Scientist: The target is peptidase M56 from Paenibacillus: MSINNIPLSKNITEIDLTAYKKNPDFNDKHTKDADHRYFENFLIVYSSSGEIMKLQTLSESEFSSISGHKLQKLEDVKNKLGNHFVDQSYDSAQSLNAIVYYDKINRTKASFVYPHNNKQDQIVVWTILEKY

The starting nanobody, numbered sequentially, is: EVQLVESGGGVVQPGGSLRLSCAASGSILKNRVMAWYRQAPGKQRELVALITSSGLTSSADSVKGRFTISRVNAKDTVYLQMNSLRPEDTALYYCYMLQFTPSGYVVYWGQGTLVTVSS

The predicted pose of the binder on its target:
Amino acid sequence: MSINNIPLSKNITEIDLTAYKKNPDFNDKHTKDADHRYFENFLIVYSSSGEIMKLQTLSESEFSSISGHKLQKLEDVKNKLGNHFVDQSYDSAQSLNAIVYYDKINRTKASFVYPHNNKQDQIVVWTILEKY
Amino acid sequence: EVQLVESGGGVVQPGGSLRLSCAASGSILKNRVMAWYRQAPGKQRELVALITSSGLTSSADSVKGRFTISRVNAKDTVYLQMNSLRPEDTALYYCYMLQFTPSGYVVYWGQGTLVTVSS
Repeated sequence: MSINNIPLSKNITEIDLTAYKKNPDFNDKHTKDADHRYFENFLIVYSSSGEIMKLQTLSESEFSSISGHKLQKLEDVKNKLGNHFVDQSYDSAQSLNAIVYYDKINRTKASFVYPHNNKQDQIVVWTILEKY
Repeated sequence: EVQLVESGGGVVQPGGSLRLSCAASGSILKNRVMAWYRQAPGKQRELVALITSSGLTSSADSVKGRFTISRVNAKDTVYLQMNSLRPEDTALYYCYMLQFTPSGYVVYWGQGTLVTVSS
């Protein structure tokens, strides 16, 4: 599972961040515990040791992938990741639901957010990959 | 600040066509989910059609094959082409924009444009 071919399992030192265009609307954030780097279509958060803690899309044009398969529709996510997920209302006022896959061995989770009320062609609009 | 202004609503006979427009002011549509929702009297608001910034579309089953959502980013405009209109399509139609941010998201709604399908 990756965003822009970056998996949570890599260290930031393995990633050439100069290959990505900076986000024009959001400035990078430097905190005591982590660096937040914002690019046009995604963000990455990593610790002072370079451990990647979070990957998130900033545009629905950006998708997570597994084995070269883009996860654009909720059906594609379920076909690749299976049916062992947690269903939740992400924001009912905005008609957003999510399915969440947990990897308890590696302590990671993947959240796929989609607009609610279409039963057949649900499109993933926001993906969050993070360590917990 | 982003504002969404819908136009193109009106009264039309069954089987007729309308094209709704949604103009976004103060923002470029790049990297935005755009959608049309509708609310008929006494009903809950429902998603009609959605388009991603990459051009992927999704439609409610009730309008599939009849309604087509599209976007022209150079004009900051989203369209809903409605064909083969039925009386049950009568509703207030809302433009919707969703923008994801590092800390969450922002949602914008238009004021709505009324579509009435009656013989």

Colleague: All structures and binding changes here come from computer predictions, not experiments.

Scientist: What does F100M do in the nanobody's CDR3?

Colleague: Computed binding is essentially unchanged, so the starting design remains the reference. Phenylalanine lies against target V125 and W126, while methionine keeps W126 and reaches L58 and S59 instead of V125. An aromatic ring seems dispensable here.

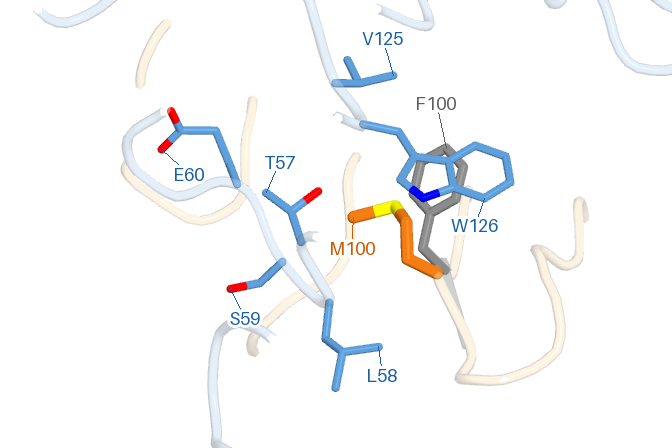
F100M near target L58, S59, V125 and W126, with the old side chain gray, the new one orange and target residues blue. The close-ups each come from a single predicted structure, whose polar contacts are dashed; the text goes by what most predictions agree on, which may be fewer bonds.

Scientist: And P102Q, in the same loop?

Colleague: Computed binding goes up, and this mutant becomes the reference. Glutamine keeps proline's contacts with target F26 and Y38 and adds a hydrogen bond to the N27 backbone, while its own backbone bonds to Y38. Proline lacks both a polar side chain and a backbone NH, which may explain the gain.

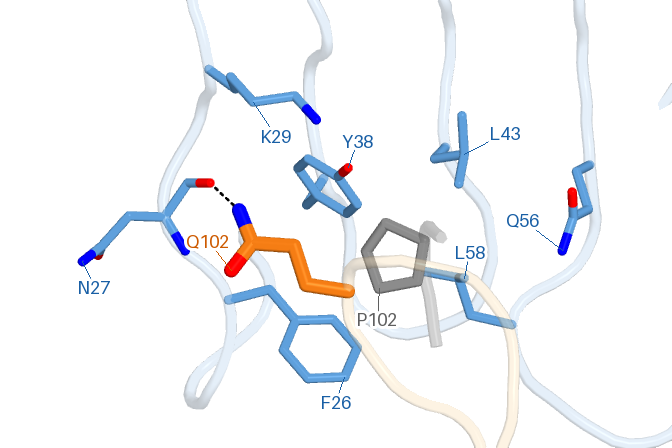
P102Q beside target F26, N27 and Y38.

Scientist: What about removing a CDR3 hydroxyl with Y105F?

Colleague: That is predicted to be harmful. The ring still sits among target Y90, L96 and W126, but the hydrogen bond to D91 disappears. This mostly hydrophobic site probably also wants a donor for that aspartate.

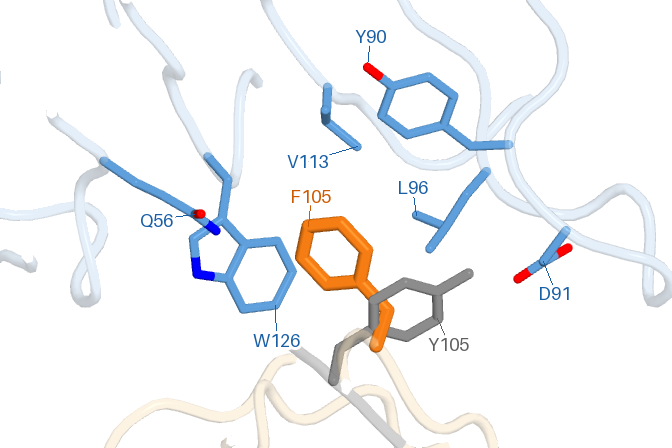
Y105F among target Y90, D91, L96 and W126.

Scientist: How does R32H+L50E fare, across CDR1 and CDR2?

Colleague: It ranks lower. Arginine only grazes target E60, and histidine finds no lasting partner. Glutamate bonds to the target's I123 backbone but gives up leucine's contact with P115, and binder S53 loses its hydrogen bonds to E60. A charge may suit that nonpolar patch poorly, though either mutation could be responsible.

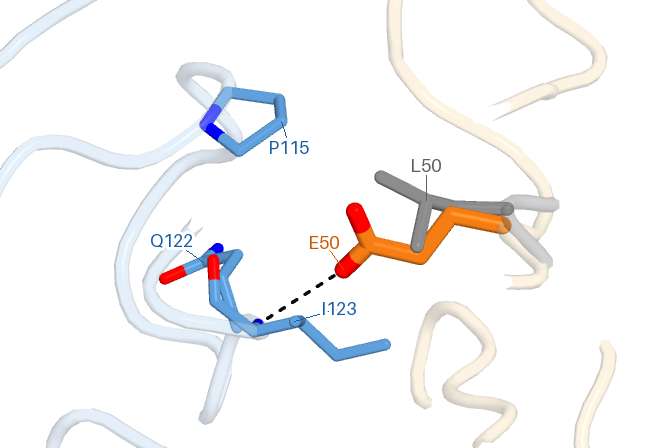
L50E near target P115 and I123.

Scientist: And R32E+Y96H, in CDR1 and CDR3?

Colleague: The modelled interaction gets weaker. Glutamate 32 makes no stable contact, and the shorter histidine loses tyrosine's hydrogen bond to the target's Q94 backbone. That loss could matter, as could bringing an acid near target E60.

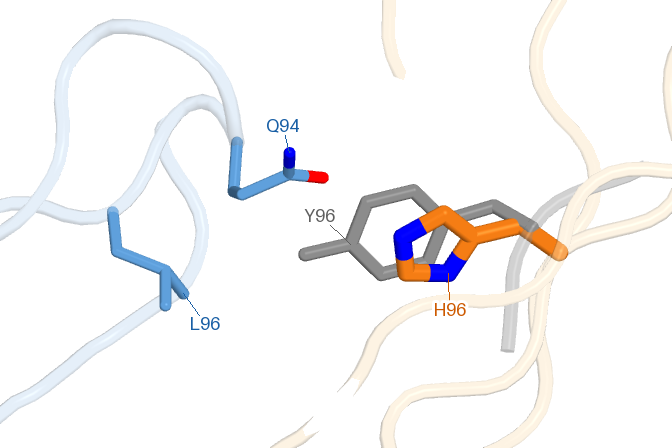
Y96H near target Q94 and L96.

Scientist: What happens with R32L+F100M+T101V?

Colleague: Computed binding goes up, making this the reference. Unlike arginine, leucine 32 settles against target S59, V125 and W126. Methionine 100 retains L58 and W126 and trades S59 for F26, while valine 101, like threonine, only brushes F26. Better hydrophobic coverage around W126 is plausible, but no mutation earns the credit alone. F100M by itself was neutral in the starting design.

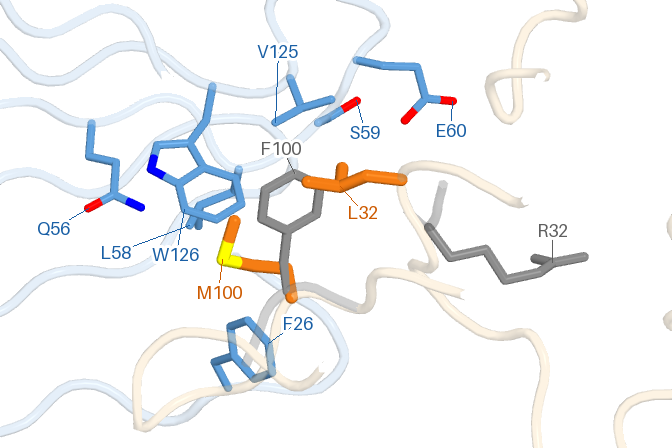
F100M and R32L around target F26, L58, S59, V125 and W126.

Scientist: Suppose we put aromatics there, with L32F+L98Y?

Colleague: The modelled interaction gets much weaker. Phenylalanine loses leucine 32's hold on target S59, V125 and W126. In CDR3, tyrosine 98 keeps V125 and W126 but loses target L96. The rings may be too bulky for this patch.

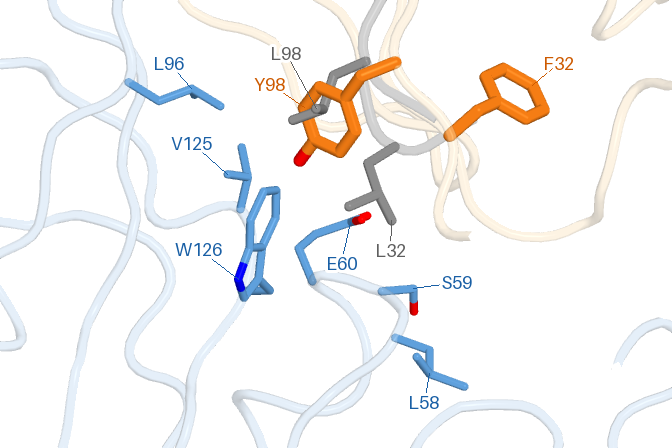
L98Y and L32F near target S59, L96, V125 and W126.

Scientist: What about L56F+S58F in CDR2?

Colleague: This mutant ranks lower. Phenylalanine 56 meets the same target residues as leucine, Q72 and I123. Phenylalanine 58 lies against D121 and I123 but cannot make serine's hydrogen bond to the D121 backbone, a possible source of the decline.

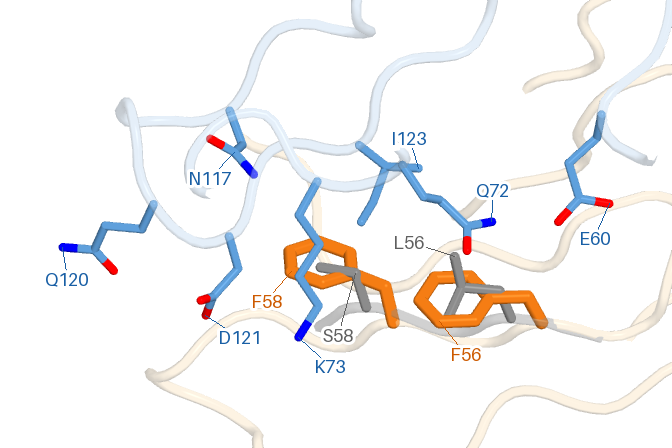
S58F and L56F near target Q72, D121 and I123.

Scientist: And S54G+Q102S, in CDR2 and CDR3?

Colleague: Computed binding goes down. Glycine loses serine 54's backbone hydrogen bond to target E60. Serine 102 stays beside F26 and has a backbone bond to Y38, but lacks glutamine's bond to N27 and its close fit against Y38.

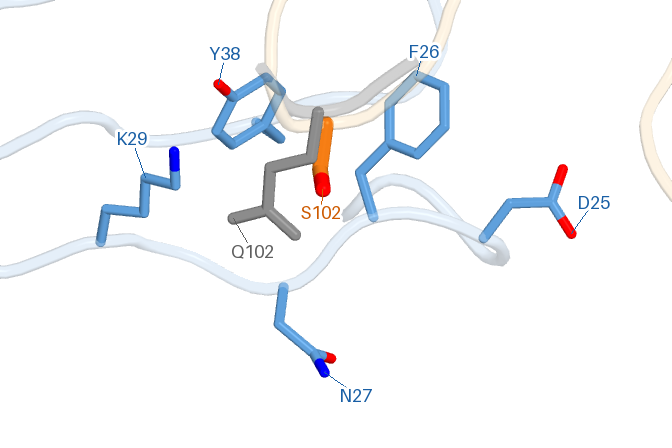
Q102S beside target F26, N27 and Y38.

Scientist: What does S54G do alone?

Colleague: It is predicted to be harmless, though the bond to target E60 again disappears. That points to Q102S as the costly half of the pair, probably because serine lacks glutamine's reach. The reference stays as it is.

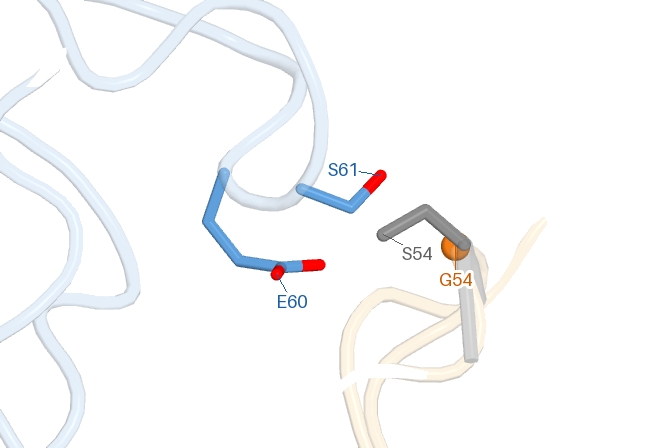
S54G near target E60 and S61.

Scientist: How about S58L+Y105H?

Colleague: The pair ranks lower. Histidine preserves tyrosine's contacts, including the hydrogen bond to target D91. Leucine touches D121 and I123 but forfeits serine's bond to the D121 backbone. That echoes S58F, although histidine could also fill its site less well.

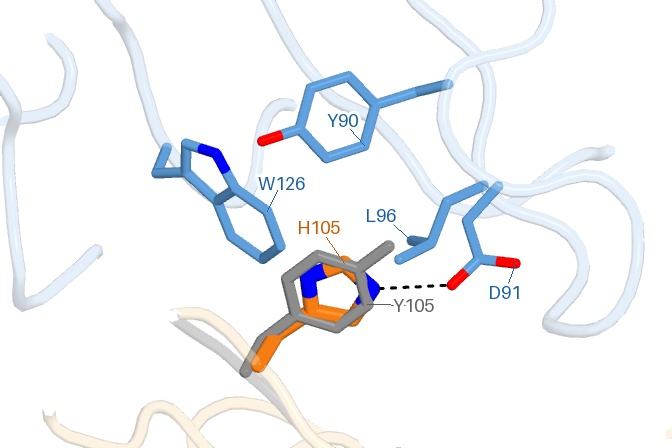
Y105H among target Y90, D91, L96 and W126.

Scientist: What if we introduce charges with S58D+Y96K?

Colleague: Computed binding goes down sharply. Aspartate exchanges the bond to the target's D121 backbone for a hydrogen bond to N117 and a salt bridge with K119, while binder framework residue K64 loses its salt bridge to D121. Lysine 96 still bonds to the Q94 backbone. Repulsion from D121 or loss of the tyrosine ring might outweigh the new contacts.

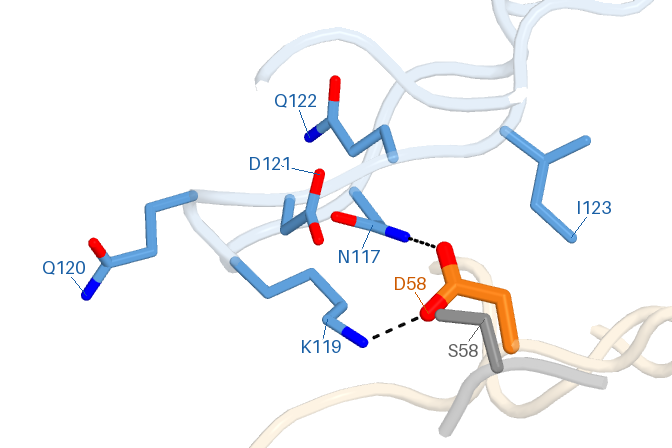
S58D near target N117, K119 and D121.

Scientist: And T52W+L56A in CDR2?

Colleague: It ranks far lower. Tryptophan extends beyond threonine's partner, target E60, to F63 and I123, while alanine loses leucine's contacts with Q72 and I123. The nanobody shifts, pulling its L32 away from W126 and bringing its K64 near the similarly charged target K73. Added bulk, the missing leucine or both may unseat it.

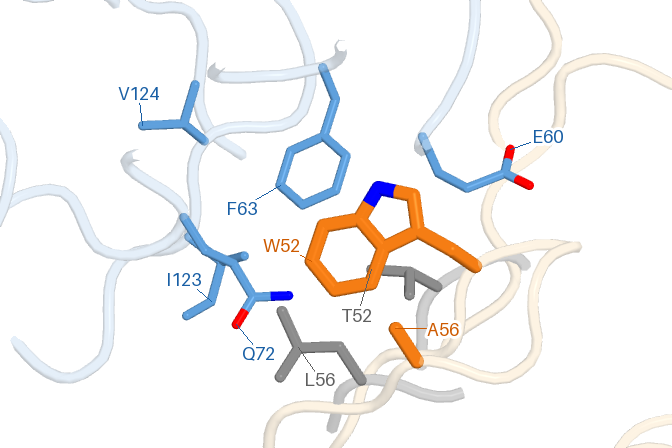
T52W and L56A near target E60, F63, Q72 and I123.

Scientist: What comes of K30P+L98I, in CDR1 and CDR3?

Colleague: The pair is predicted to be helpful and becomes the reference. Position 30 only skims target D25 before and after. Isoleucine keeps V125 and W126 but drops target L96, while binder L29 gains F26 and binder V33 gains V125. Proline may stiffen CDR1 usefully, but the mutated residues' own contacts don't explain the gain.

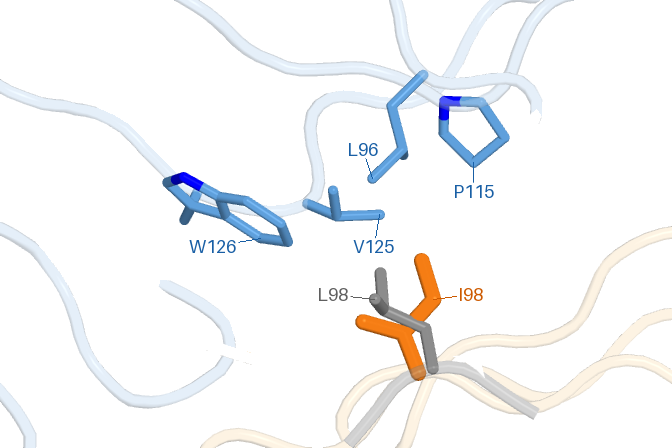
L98I near target L96, V125 and W126.

Scientist: How does S58T+I98W+V107S do?

Colleague: The modelled interaction gets far weaker. Threonine preserves the bond to the target's D121 backbone and adds one to N118. In CDR3, serine 107 replaces valine's nonpolar contact with Q94 by a hydrogen bond. Tryptophan keeps W126 but loses V125, and binder L32 and V33 come away from that patch. Crowding at 98 would fit the L32F+L98Y result too, though neither mutant isolates it.

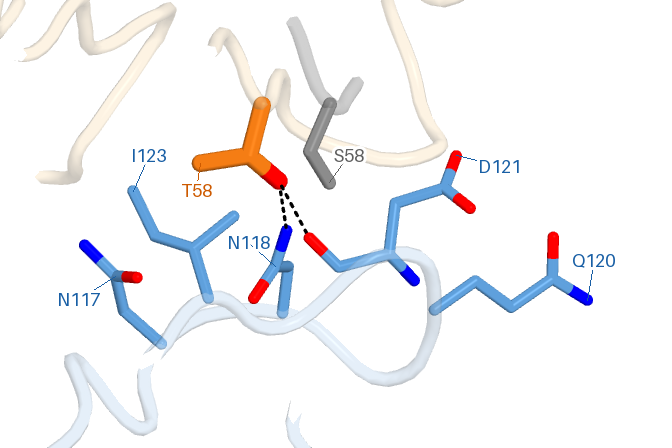
S58T near target N118, D121 and I123.

Scientist: And P30L+L50F+V107I, one in each CDR?

Colleague: Computed binding drops steeply. Leucine 30 gains target F26 and L58, and isoleucine 107 adds target L96 to Q94. Phenylalanine 50 keeps I123 but loses P115, as glutamate did. Losing that contact or the proline might matter, but the contacts don't account well for so large a fall.

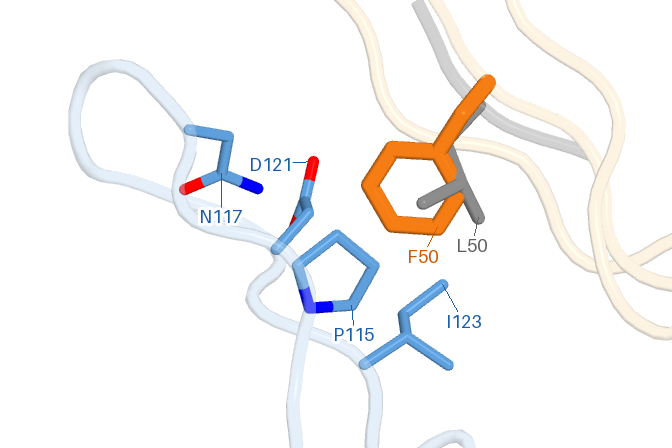
L50F near target P115 and I123.

Scientist: What about S54G+L56R+I98L?

Colleague: This ranks lower. Glycine keeps only its backbone bond to target E60, and leucine 98 regains target L96. Arginine bonds to Q72 but abandons I123. S54G was harmless earlier, so suspicion falls on that lost hydrophobic contact or on undoing L98I.

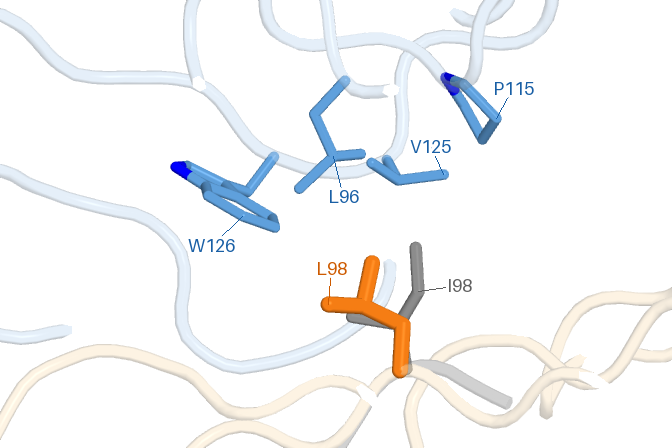
I98L near target L96, V125 and W126.

Scientist: And S54F alone?

Colleague: Computed binding holds steady, and the reference is unchanged. Serine's hydrogen bonds to target E60 give way to a ring resting against E60, E62 and F63. With glycine also tolerated, this position seems permissive.

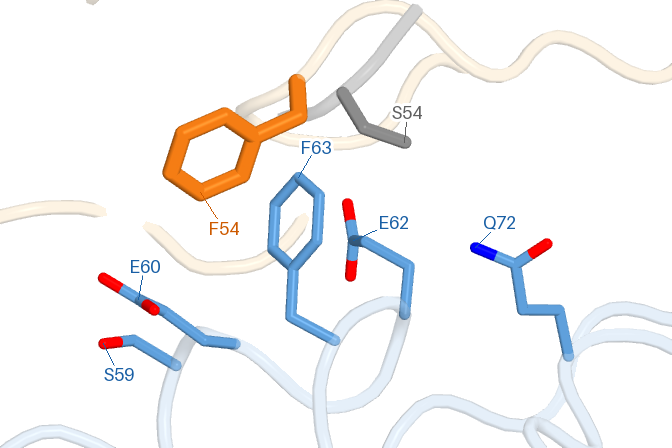
S54F near target E60, E62 and F63.

Scientist: Which design ranks highest overall?

Colleague: The one carrying K30P+R32L+L98I+F100M+T101V+P102Q. It ranks far above the start, with a confidently predicted interface.

Its sequence is: EVQLVESGGGVVQPGGSLRLSCAASGSILPNLVMAWYRQAPGKQRELVALITSSGLTSSADSVKGRFTISRVNAKDTVYLQMNSLRPEDTALYYCYMIQMVQSGYVVYWGQGTLVTVSS

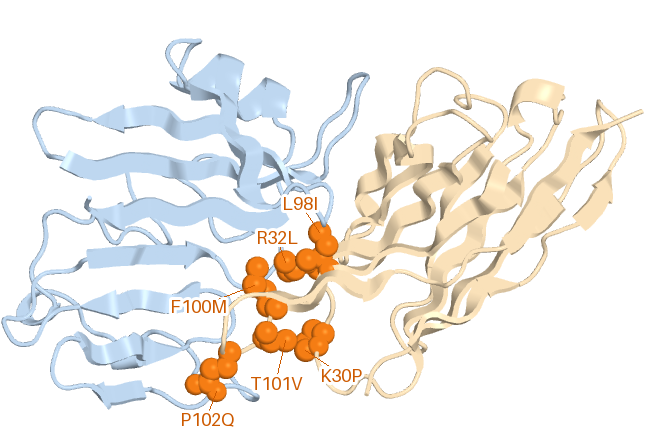
The final complex, with the target pale blue, the binder pale orange and side chains that differ from the start as orange spheres.

Scientist: So what does this target want from a binder?

Colleague: The predictions favor medium-sized hydrophobic side chains around target V125 and W126, supplied by binder L32, V33, I98 and M100. They also favor leucines at binder 50 and 56, covering target P115 and I123.

Around those patches, the clearest preferences are glutamine at binder 102, reaching target N27 and Y38, and tyrosine at 105, bonding to D91. The best design also keeps binder T52 and S53 at target E60, S58 and K64 at D121, and Y96 at Q94. Position 54 can vary.

The predictions argue against large rings at binder 32, 50, 52 and 98, charges at 50, 56, 58 and 96, and losing the hydroxyl at 58 or 105. Apart from 105, those warnings come from combined mutations, so each is tentative.